Target, elongation factor P from Bacteria: MRAGELKVGTFVEIENRIYEVVSFERQKIAQRQPHIKVKLKDTVSGRVIERTFVSSDEINAPDVLIRYANFVYKDKDQYVFMDTETYEEYRFTESQTEDIKDWFIEGIQFQIIVANGSPIAVRLPKVIEIEVIDTPPGVRGDTESGGSKPATLSNGVVIQVPLHIKKGDKIKVNPETREYIGRA
Starting binder, a 66-residue minibinder: QRDDELVRIFEKPQRRFVRRGLTPEKIERFLAFFLRNRSRKHGFNAASDAKIARIFREALRRAARQ

In silico complex, binder last:
Amino acid sequence: MRAGELKVGTFVEIENRIYEVVSFERQKIAQRQPHIKVKLKDTVSGRVIERTFVSSDEINAPDVLIRYANFVYKDKDQYVFMDTETYEEYRFTESQTEDIKDWFIEGIQFQIIVANGSPIAVRLPKVIEIEVIDTPPGVRGDTESGGSKPATLSNGVVIQVPLHIKKGDKIKVNPETREYIGRA
Amino acid sequence: QRDDELVRIFEKPQRRFVRRGLTPEKIERFLAFFLRNRSRKHGFNAASDAKIARIFREALRRAARQ
Repeated sequence: MRAGELKVGTFVEIENRIYEVVSFERQKIAQRQPHIKVKLKDTVSGRVIERTFVSSDEINAPDVLIRYANFVYKDKDQYVFMDTETYEEYRFTESQTEDIKDWFIEGIQFQIIVANGSPIAVRLPKVIEIEVIDTPPGVRGDTESGGSKPATLSNGVVIQVPLHIKKGDKIKVNPETREYIGRA
Repeated sequence: QRDDELVRIFEKPQRRFVRRGLTPEKIERFLAFFLRNRSRKHGFNAASDAKIARIFREALRRAARQ
């Protein structure tokens, strides 16, 4: 693929390492081809590097297969997922899961990115259903519409919800953006 | 026949469990996952779940003694 085609979430292979694009910036240089400055997260180590490409540079795109798995348990320093069709085991370290591990709860289906036969990443679903375990009353006191309030979810994450949400409600959220979507 | 299919499905996971020396807690987490996964595919049935759990635990005990 060409560097000009990169976007957040694209996987690339550089020097036999697989990276995920986590940010990019297009730069126009007068009378020259556009440049792309990208931050690349190493899928194994979690380390982020920065590279600059000319938009026309060729970049290797690895063979990526999407599998579906549930989180089952933590074993020592690894989070263990199991494929819902094959029962294959996929293991990820703390560094691979730093930003998303709060969402590793029972019953959630995750995407496992398998590249060249190896699991390289686990992805949050776009929508989950989760219980609110604590939230203040949706008061009154402000007659203007459009208010929101904090709610603590069953995994301990705090998000903003509409005032009508109560303790015990099951709600739909986007775990990646931490945004309320609707009632379950 | 259905029991034979379940035994085959369990073989690979159980070999991993014996090899890794998993705790009872982790084994029960797997079993909970397995039953939930089946309910999603085939619909919930409490009697079937109980039978599956018994078969799974018995097969695992036998594998652990070897």

Consider the site first. The binder faces a patch of the target built from strands and the loops beside them. Its middle is largely hydrophobic and aromatic: V72, Y73, M82 and Y87. Around this lie acidic residues, among them D75, E85, E88, E89 and E106, with one basic residue, R91, close to E89. The binder meets the patch mainly with helix 1, helix 2 and the loop between them. Every structure and every binding outcome discussed here is a computed prediction; nothing has been measured in a laboratory.

Each trial alters the best design so far, called the reference. A substitution stays only if the altered design is predicted to bind better.

Problem: The first trial pairs R36F in helix 2 with I52V in helix 3. Is complex formation with the target favoured or disfavoured by this pair?

Solution: Strongly disfavoured, by prediction. In the reference, R36 rests against the target's E106 and forms a salt bridge with it, while I52 has no steady contact. With the pair in place, the model finds no binding arrangement it can trust, so no new contacts can be read. Phenylalanine has no charge to offer E106, which probably contributes. The reference is unchanged.

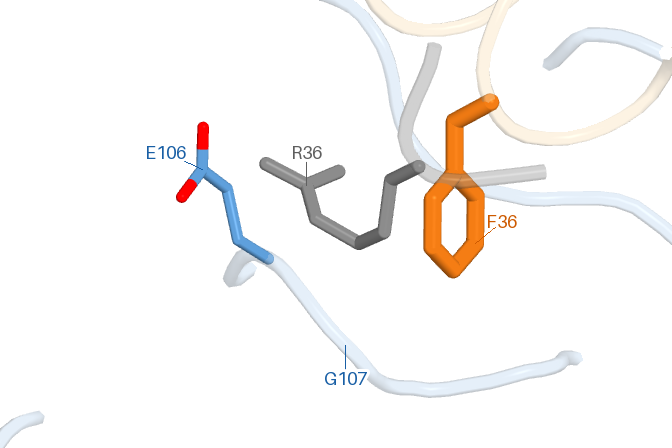
Close-up of R36F near target residues E106 and G107, with the old side chain gray, the new one orange and the target's residues blue. The close-ups each come from a single predicted structure, whose polar contacts are dashed; only those that persist from model to model count as bonds in the text.

Problem: Now take R16Y in helix 1 together with R29Y in helix 2. Is binding to the target diminished in the R16Y, R29Y variant?

Solution: Yes, it is predicted to be greatly diminished. R16 hydrogen-bonds to the backbone of the target's Y87 and makes a salt bridge with its E89. R29 hydrogen-bonds to the backbone of V72 and lies against V72 and Y73. The variant's pose is too uncertain to show what either tyrosine does. A likely factor is the lost positive charge beside E89, though the two changes cannot be separated. The reference stands.

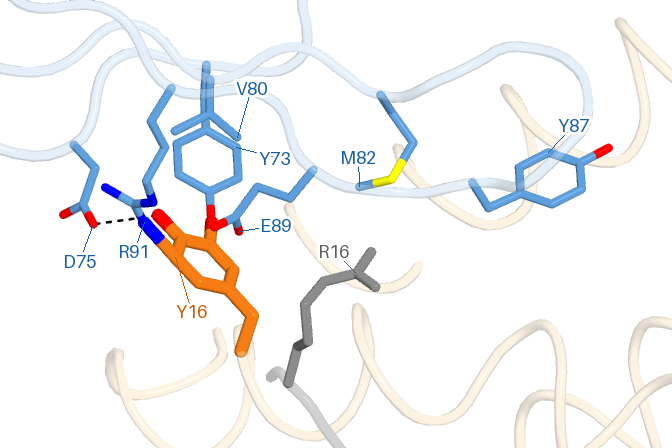
Close-up of R16Y with target residues Y73, D75, V80, M82, Y87, E89 and R91.

Problem: R20L in helix 1 is combined with R36H in helix 2. Explain how this pair changes binding to the target.

Solution: It is predicted to erode binding badly. R20 forms a salt bridge with the target's E89 and also lies along R91, despite the like charges. R36 again starts out paired with E106. Once more the prediction does not settle on a dependable pose. Leucine cannot replace the charge that R20 presents to E89, a plausible part of the loss, but R36H may share in it. The reference is kept.

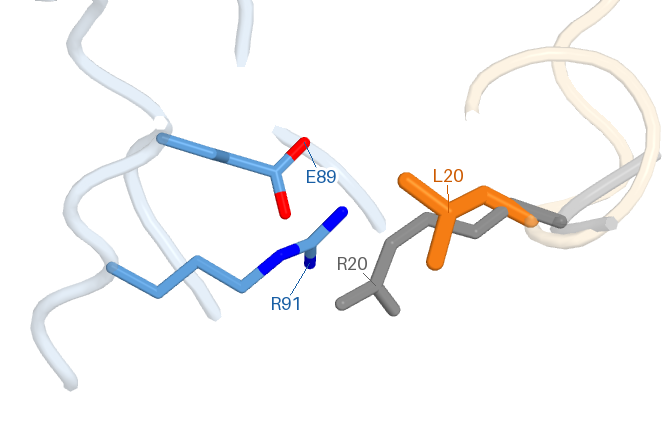
Close-up of R20L, laid onto the earlier design's pose, with target residues E89 and R91.

Problem: Assume P13L in helix 1 and K26N in helix 2 were introduced. Is binding to the target predicted to drop?

Solution: No, it's predicted to rise plainly. P13 only grazes the target's Y87, and L13 makes no steady contact at all. K26 lies against Y73 and bridges to D75; N26 keeps the Y73 contact and exchanges the salt bridge for a hydrogen bond to the backbone of K74. Elsewhere, I9 loses Y87, K12 loses E88 and R16 loses its packing against E89. On contacts alone the gain is unexplained, and neither substitution can claim it. Both are carried forward in the new reference.

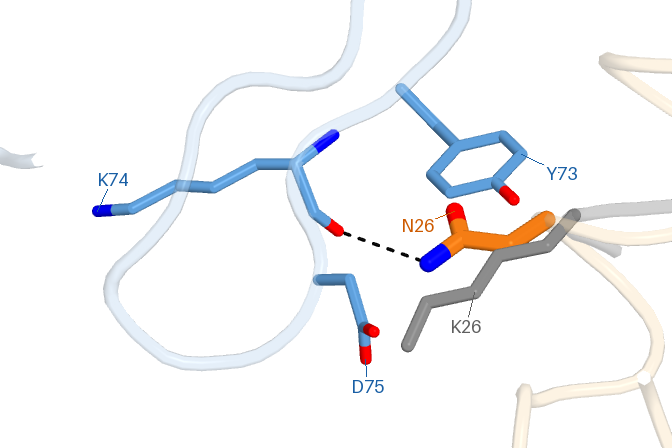
Close-up of K26N with target residues Y73, K74 and D75.

Problem: On that reference, F30V in helix 2 is joined by N45D in a loop. Is complex formation favoured or disfavoured by F30V with N45D?

Solution: Favoured, plainly, in the prediction. F30 touches only the target's M82, whereas V30 reaches V72, Y73 and M82. Position 45 has no steady contact before or after. I9 regains Y87, and both L13 and F34 now meet M82, although N37 gives up a hydrogen bond to Y87. Perhaps the smaller valine lets its neighbours settle closer to the hydrophobic centre. N45D's share is unknown. Both substitutions join the reference.

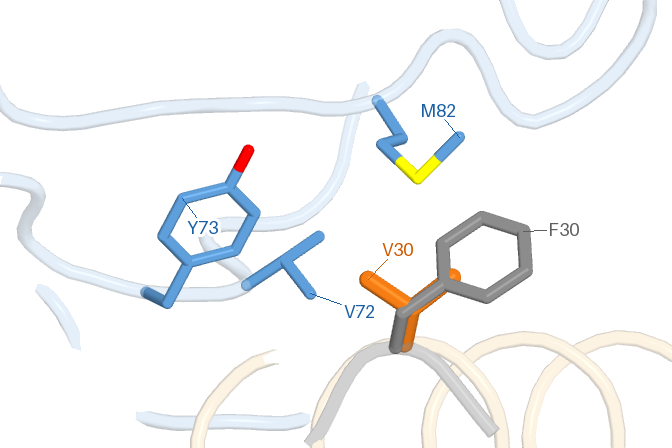
Close-up of F30V with target residues V72, Y73 and M82.

Problem: Next come F10H in helix 1 and R38E in helix 2, neither position having a steady target contact in the reference. Is binding to the target diminished in this variant?

Solution: Yes, greatly diminished by prediction. H10 still touches nothing steadily, but E38 hydrogen-bonds to the target's Y87 and lies against it. R16 also gains contacts, with T86 and Y87, and F17 gains M82. Against that, I9 loses Y87, L13 loses M82 and N26 loses its bond to the backbone of K74. Changing a positive charge to a negative one near an acidic surface may cost more than the new contacts repay. The reference remains.

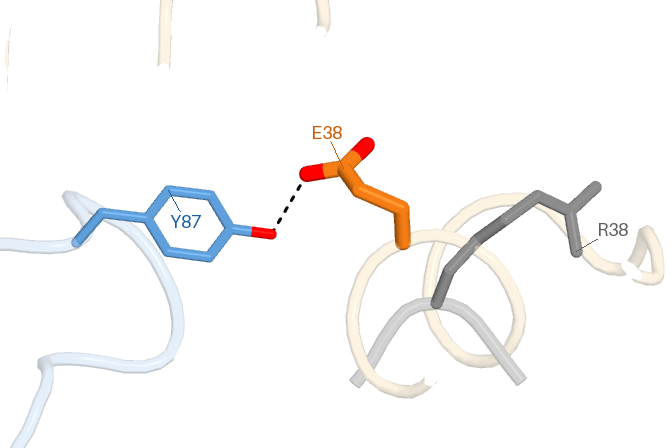
Close-up of R38E with target residue Y87.

Problem: I9F in helix 1 is tried with R29V in helix 2. Explain how the pair changes binding to the target.

Solution: It is expected to weaken binding sharply. I9 lies against the target's Y87; F9 keeps that and adds M82. R29 has been resting on Y73, while V29 moves to V72. E5 and K12 gain contacts with Y87 and E88, yet L13 and F34 both lose M82, and N26 loses the K74 backbone. One possible reading is that the larger F9 displaces its neighbours from M82. The reference is retained.

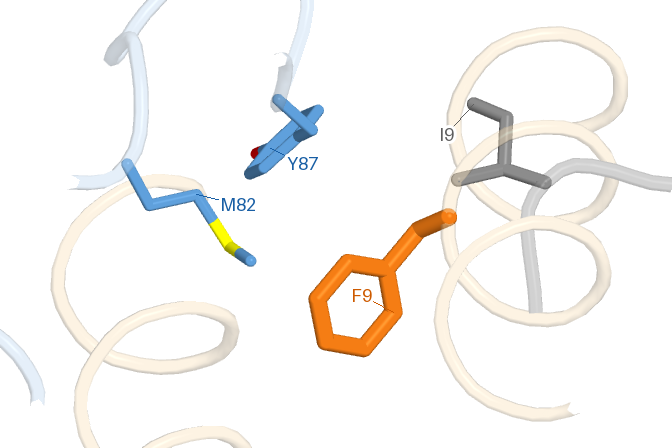
Close-up of I9F with target residues M82 and Y87.

Problem: Assume F17L and R20L, both in helix 1, were introduced. Is binding to the target predicted to drop?

Solution: Yes, it's predicted to drop a long way. F17 has only slight contact with the target's Y73 and E89, and L17 has none that lasts. R20 holds a salt bridge with E89; L20 merely brushes Y73, E89 and R91. N37 gains a hydrogen bond to Y87, which evidently does not compensate. The missing charge opposite E89 is the likelier cause, though F17L is not tested alone. The reference does not change.

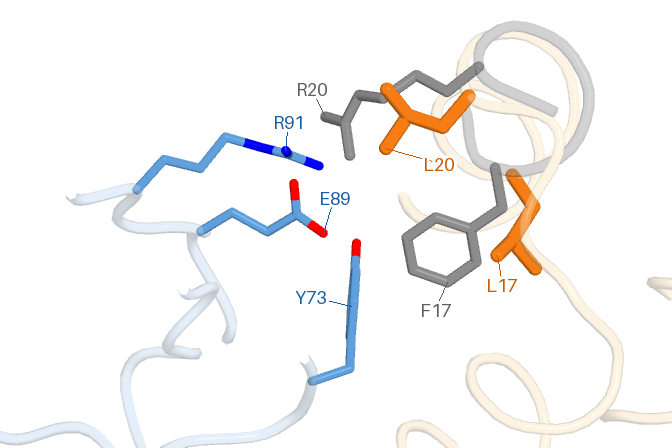
Close-up of R20L and F17L with target residues Y73, E89 and R91.

Problem: R20E in helix 1 is paired with F34I in helix 2. Is complex formation favoured or disfavoured by the two together?

Solution: Strongly disfavoured, the model predicts. E20 now sits near the target's E89 with the same charge, and bridges to R91 instead. F34 touches both M82 and Y87, while I34 keeps only Y87. K12 and R16 gain salt bridges with E88 and E89, but L13 loses M82 and N26 loses the K74 backbone. Repulsion between E20 and E89 probably hurts, with F34I a possible second cost. The reference holds.

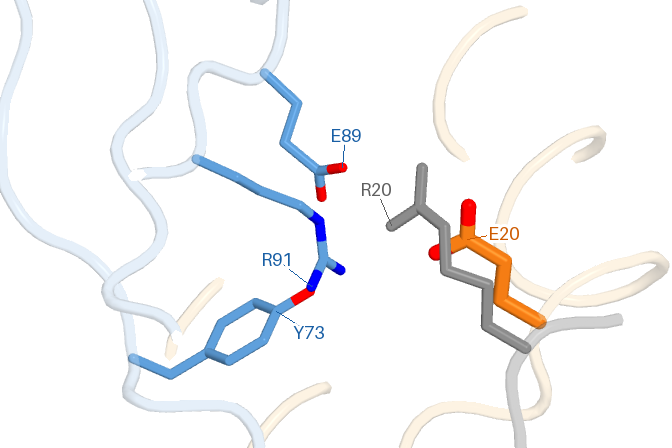
Close-up of R20E with target residues Y73, E89 and R91.

Problem: L22W, in the loop between helices 1 and 2, is combined with R40H in helix 2. Is binding to the target diminished in this variant?

Solution: Yes, much diminished in the prediction. L22 lies against the target's Y73, and W22 does so too while adding a hydrogen bond. R40 has only passing contact with T84 and Q109, and H40 has nothing steady. H42 and F44 gain Y87, but I9 loses it, V30 loses M82 and N37 trades its bond to the T84 backbone for one to N70. Tryptophan's bulk may disturb the surrounding fit. The reference is as before.

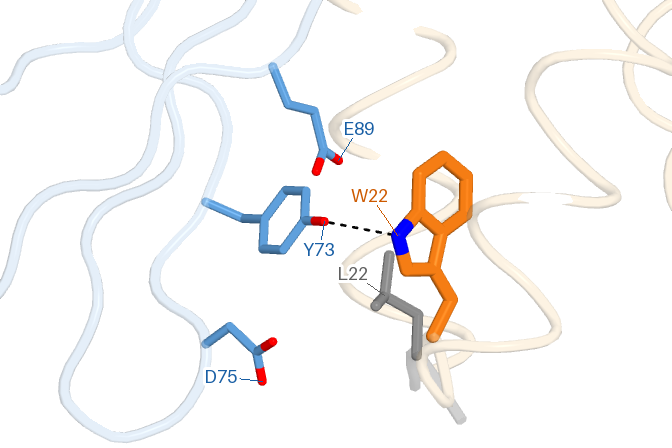
Close-up of L22W with target residues Y73, D75 and E89.

Problem: F33S and N37Q are both placed in helix 2. Explain how they change binding to the target.

Solution: They are predicted to undermine it severely. F33 is the broadest hydrophobic contact, touching the target's N70, V72, M82, T84 and Y87. N37 hydrogen-bonds to the backbone of T84 and lies against that residue. For the variant, no reliable pose emerges. Serine is small and polar, a poor substitute for phenylalanine on such a surface, while the effect of N37Q stays hidden. The reference is not replaced.

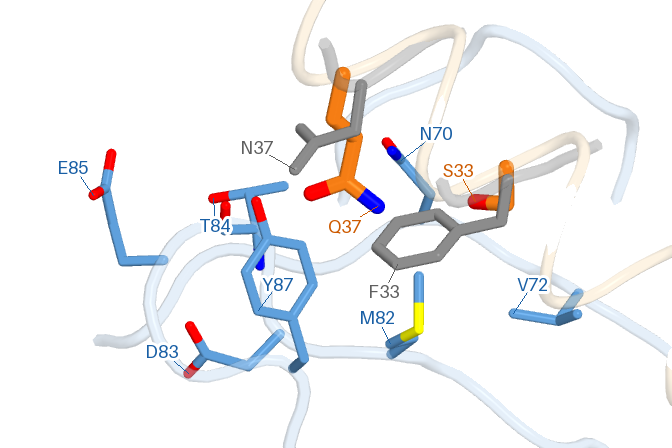
Close-up of F33S and N37Q with target residues N70, V72, M82, D83, T84, E85 and Y87.

Problem: Assume F34L and K41A, both in helix 2, were introduced. Is binding to the target predicted to drop?

Solution: Yes, a large drop is predicted. L34 keeps the target's Y87 but not M82. K41 had hydrogen-bonded to the backbone of T84 and bridged to E85; A41 has no steady contact. The whole pose shifts, and N37 loses its own bond to the T84 backbone. Alanine cannot supply the charge that met E85, a probable part of the cost alongside the smaller side chain at 34. The reference persists.

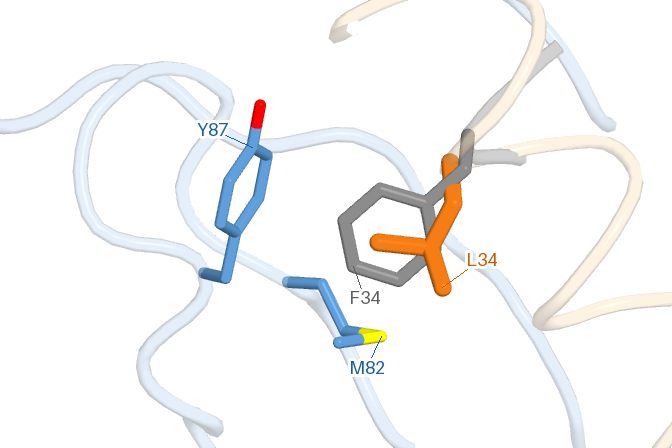
Close-up of F34L with target residues M82 and Y87.

Problem: R20Y in helix 1 is joined by V30A in helix 2. Is complex formation favoured or disfavoured by this combination?

Solution: Disfavoured, and heavily, by prediction. Y20 lies against the target's R91 but has no salt bridge with E89. A30 only skims V72, Y73 and M82, all of which V30 contacts firmly. F34 also loses M82, although N37 gains a hydrogen bond to Y87. Lost charge at 20 and lost hydrophobic surface at 30 both offer reasons, and the trial cannot weigh them. The reference is untouched.

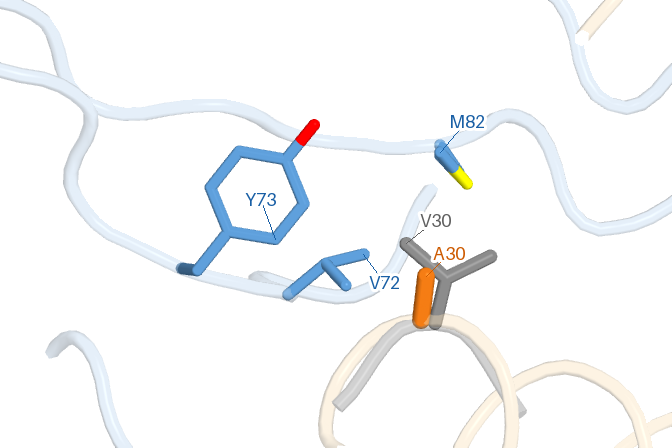
Close-up of V30A with target residues V72, Y73 and M82.

Problem: L13E in helix 1 accompanies F34I in helix 2. Is binding to the target diminished in the L13E, F34I variant?

Solution: Yes, the model expects it to be far weaker. L13 lies against the target's M82, but E13 finds no steady partner. I34 retains Y87 and loses M82, so that methionine is deprived of two contacts at once. N37 gains a hydrogen bond to Y87. A charged glutamate is presumably ill suited to a place beside methionine, but F34I may matter as much. The reference stays put.

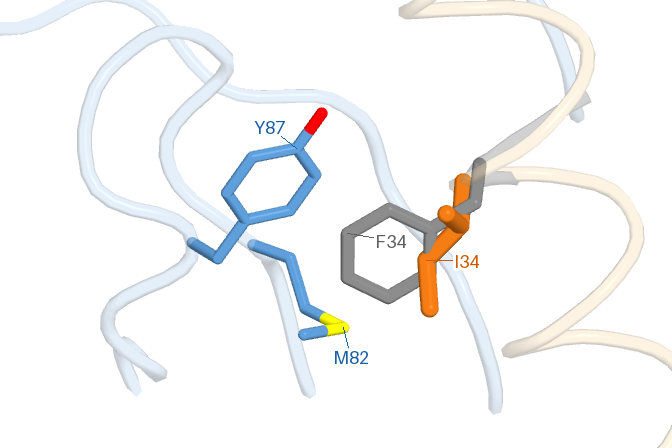
Close-up of F34I with target residues M82 and Y87.

Problem: V30F and K41H are introduced together in helix 2. Explain how they change binding to the target.

Solution: They are predicted to impair it greatly. F30 contacts the target's M82 and Y87 but gives up V72 and Y73. H41 just grazes T84, losing both the backbone hydrogen bond there and the salt bridge with E85. L13 and F34 lose M82, while N37 gains Y87. Phenylalanine's larger size may crowd its neighbours, with the loss at 41 an alternative or added cause. The reference survives.

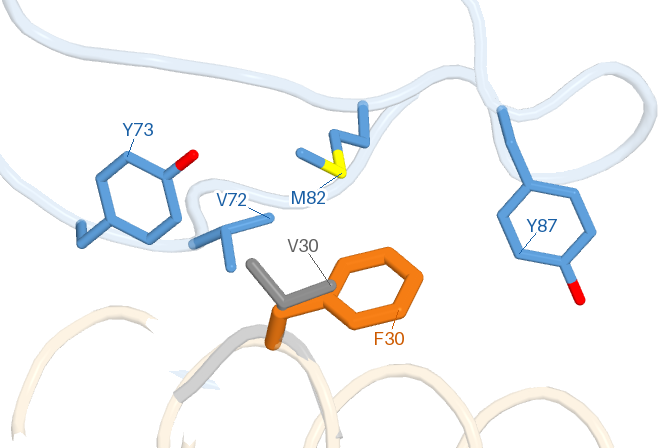
Close-up of V30F with target residues V72, Y73, M82 and Y87.

The overall best is therefore the design carrying P13L, K26N, F30V and N45D, predicted to bind far better than the starting one.
Best design: QRDDELVRIFEKLQRRFVRRGLTPENIERVLAFFLRNRSRKHGFDAASDAKIARIFREALRRAARQ

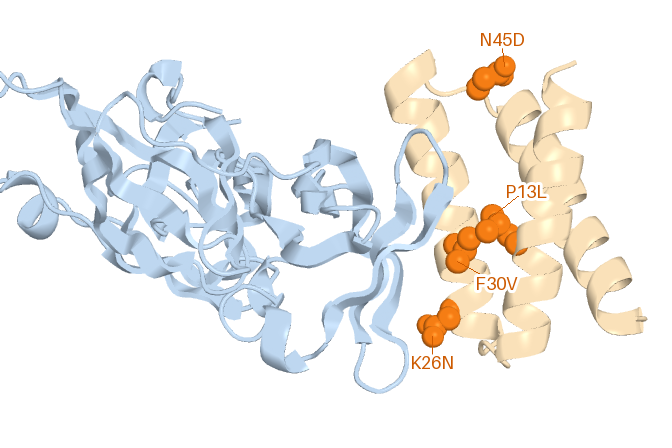
The whole final complex, with the target pale blue, the binder pale orange and the side chains that differ from the start as orange spheres.

What, then, does this target want from a binder? The predictions favor a hydrophobic core set on V72, Y73, M82 and Y87. F33 and F34 supply its aromatic part: isoleucine or leucine at 34 always accompanies a large predicted loss, and so does serine at 33. At position 30, valine looks better suited than phenylalanine or alanine. I9, L13 and L22 complete the core, and the predictions give no support for a charge at 13 or greater bulk at 9 or 22.

Around that core, the predictions favor positive charge facing the acidic residues. R20 opposite E89 is the most often tested case: leucine, glutamate and tyrosine all fare far worse. K41 opposite E85 follows the same pattern with alanine and histidine. Polar N26 and N37 reach the backbone of K74 and T84. R16, R29 and R36 are also best left alone, on thinner evidence, since R16 and R36 have no steady contact in the final pose.

Avoid, then, trimming the aromatics, removing or reversing the basic residues, and counting a new contact as a gain when its neighbours lose theirs. One caution applies throughout: substitutions always came in pairs, so each lesson about a single position remains an inference.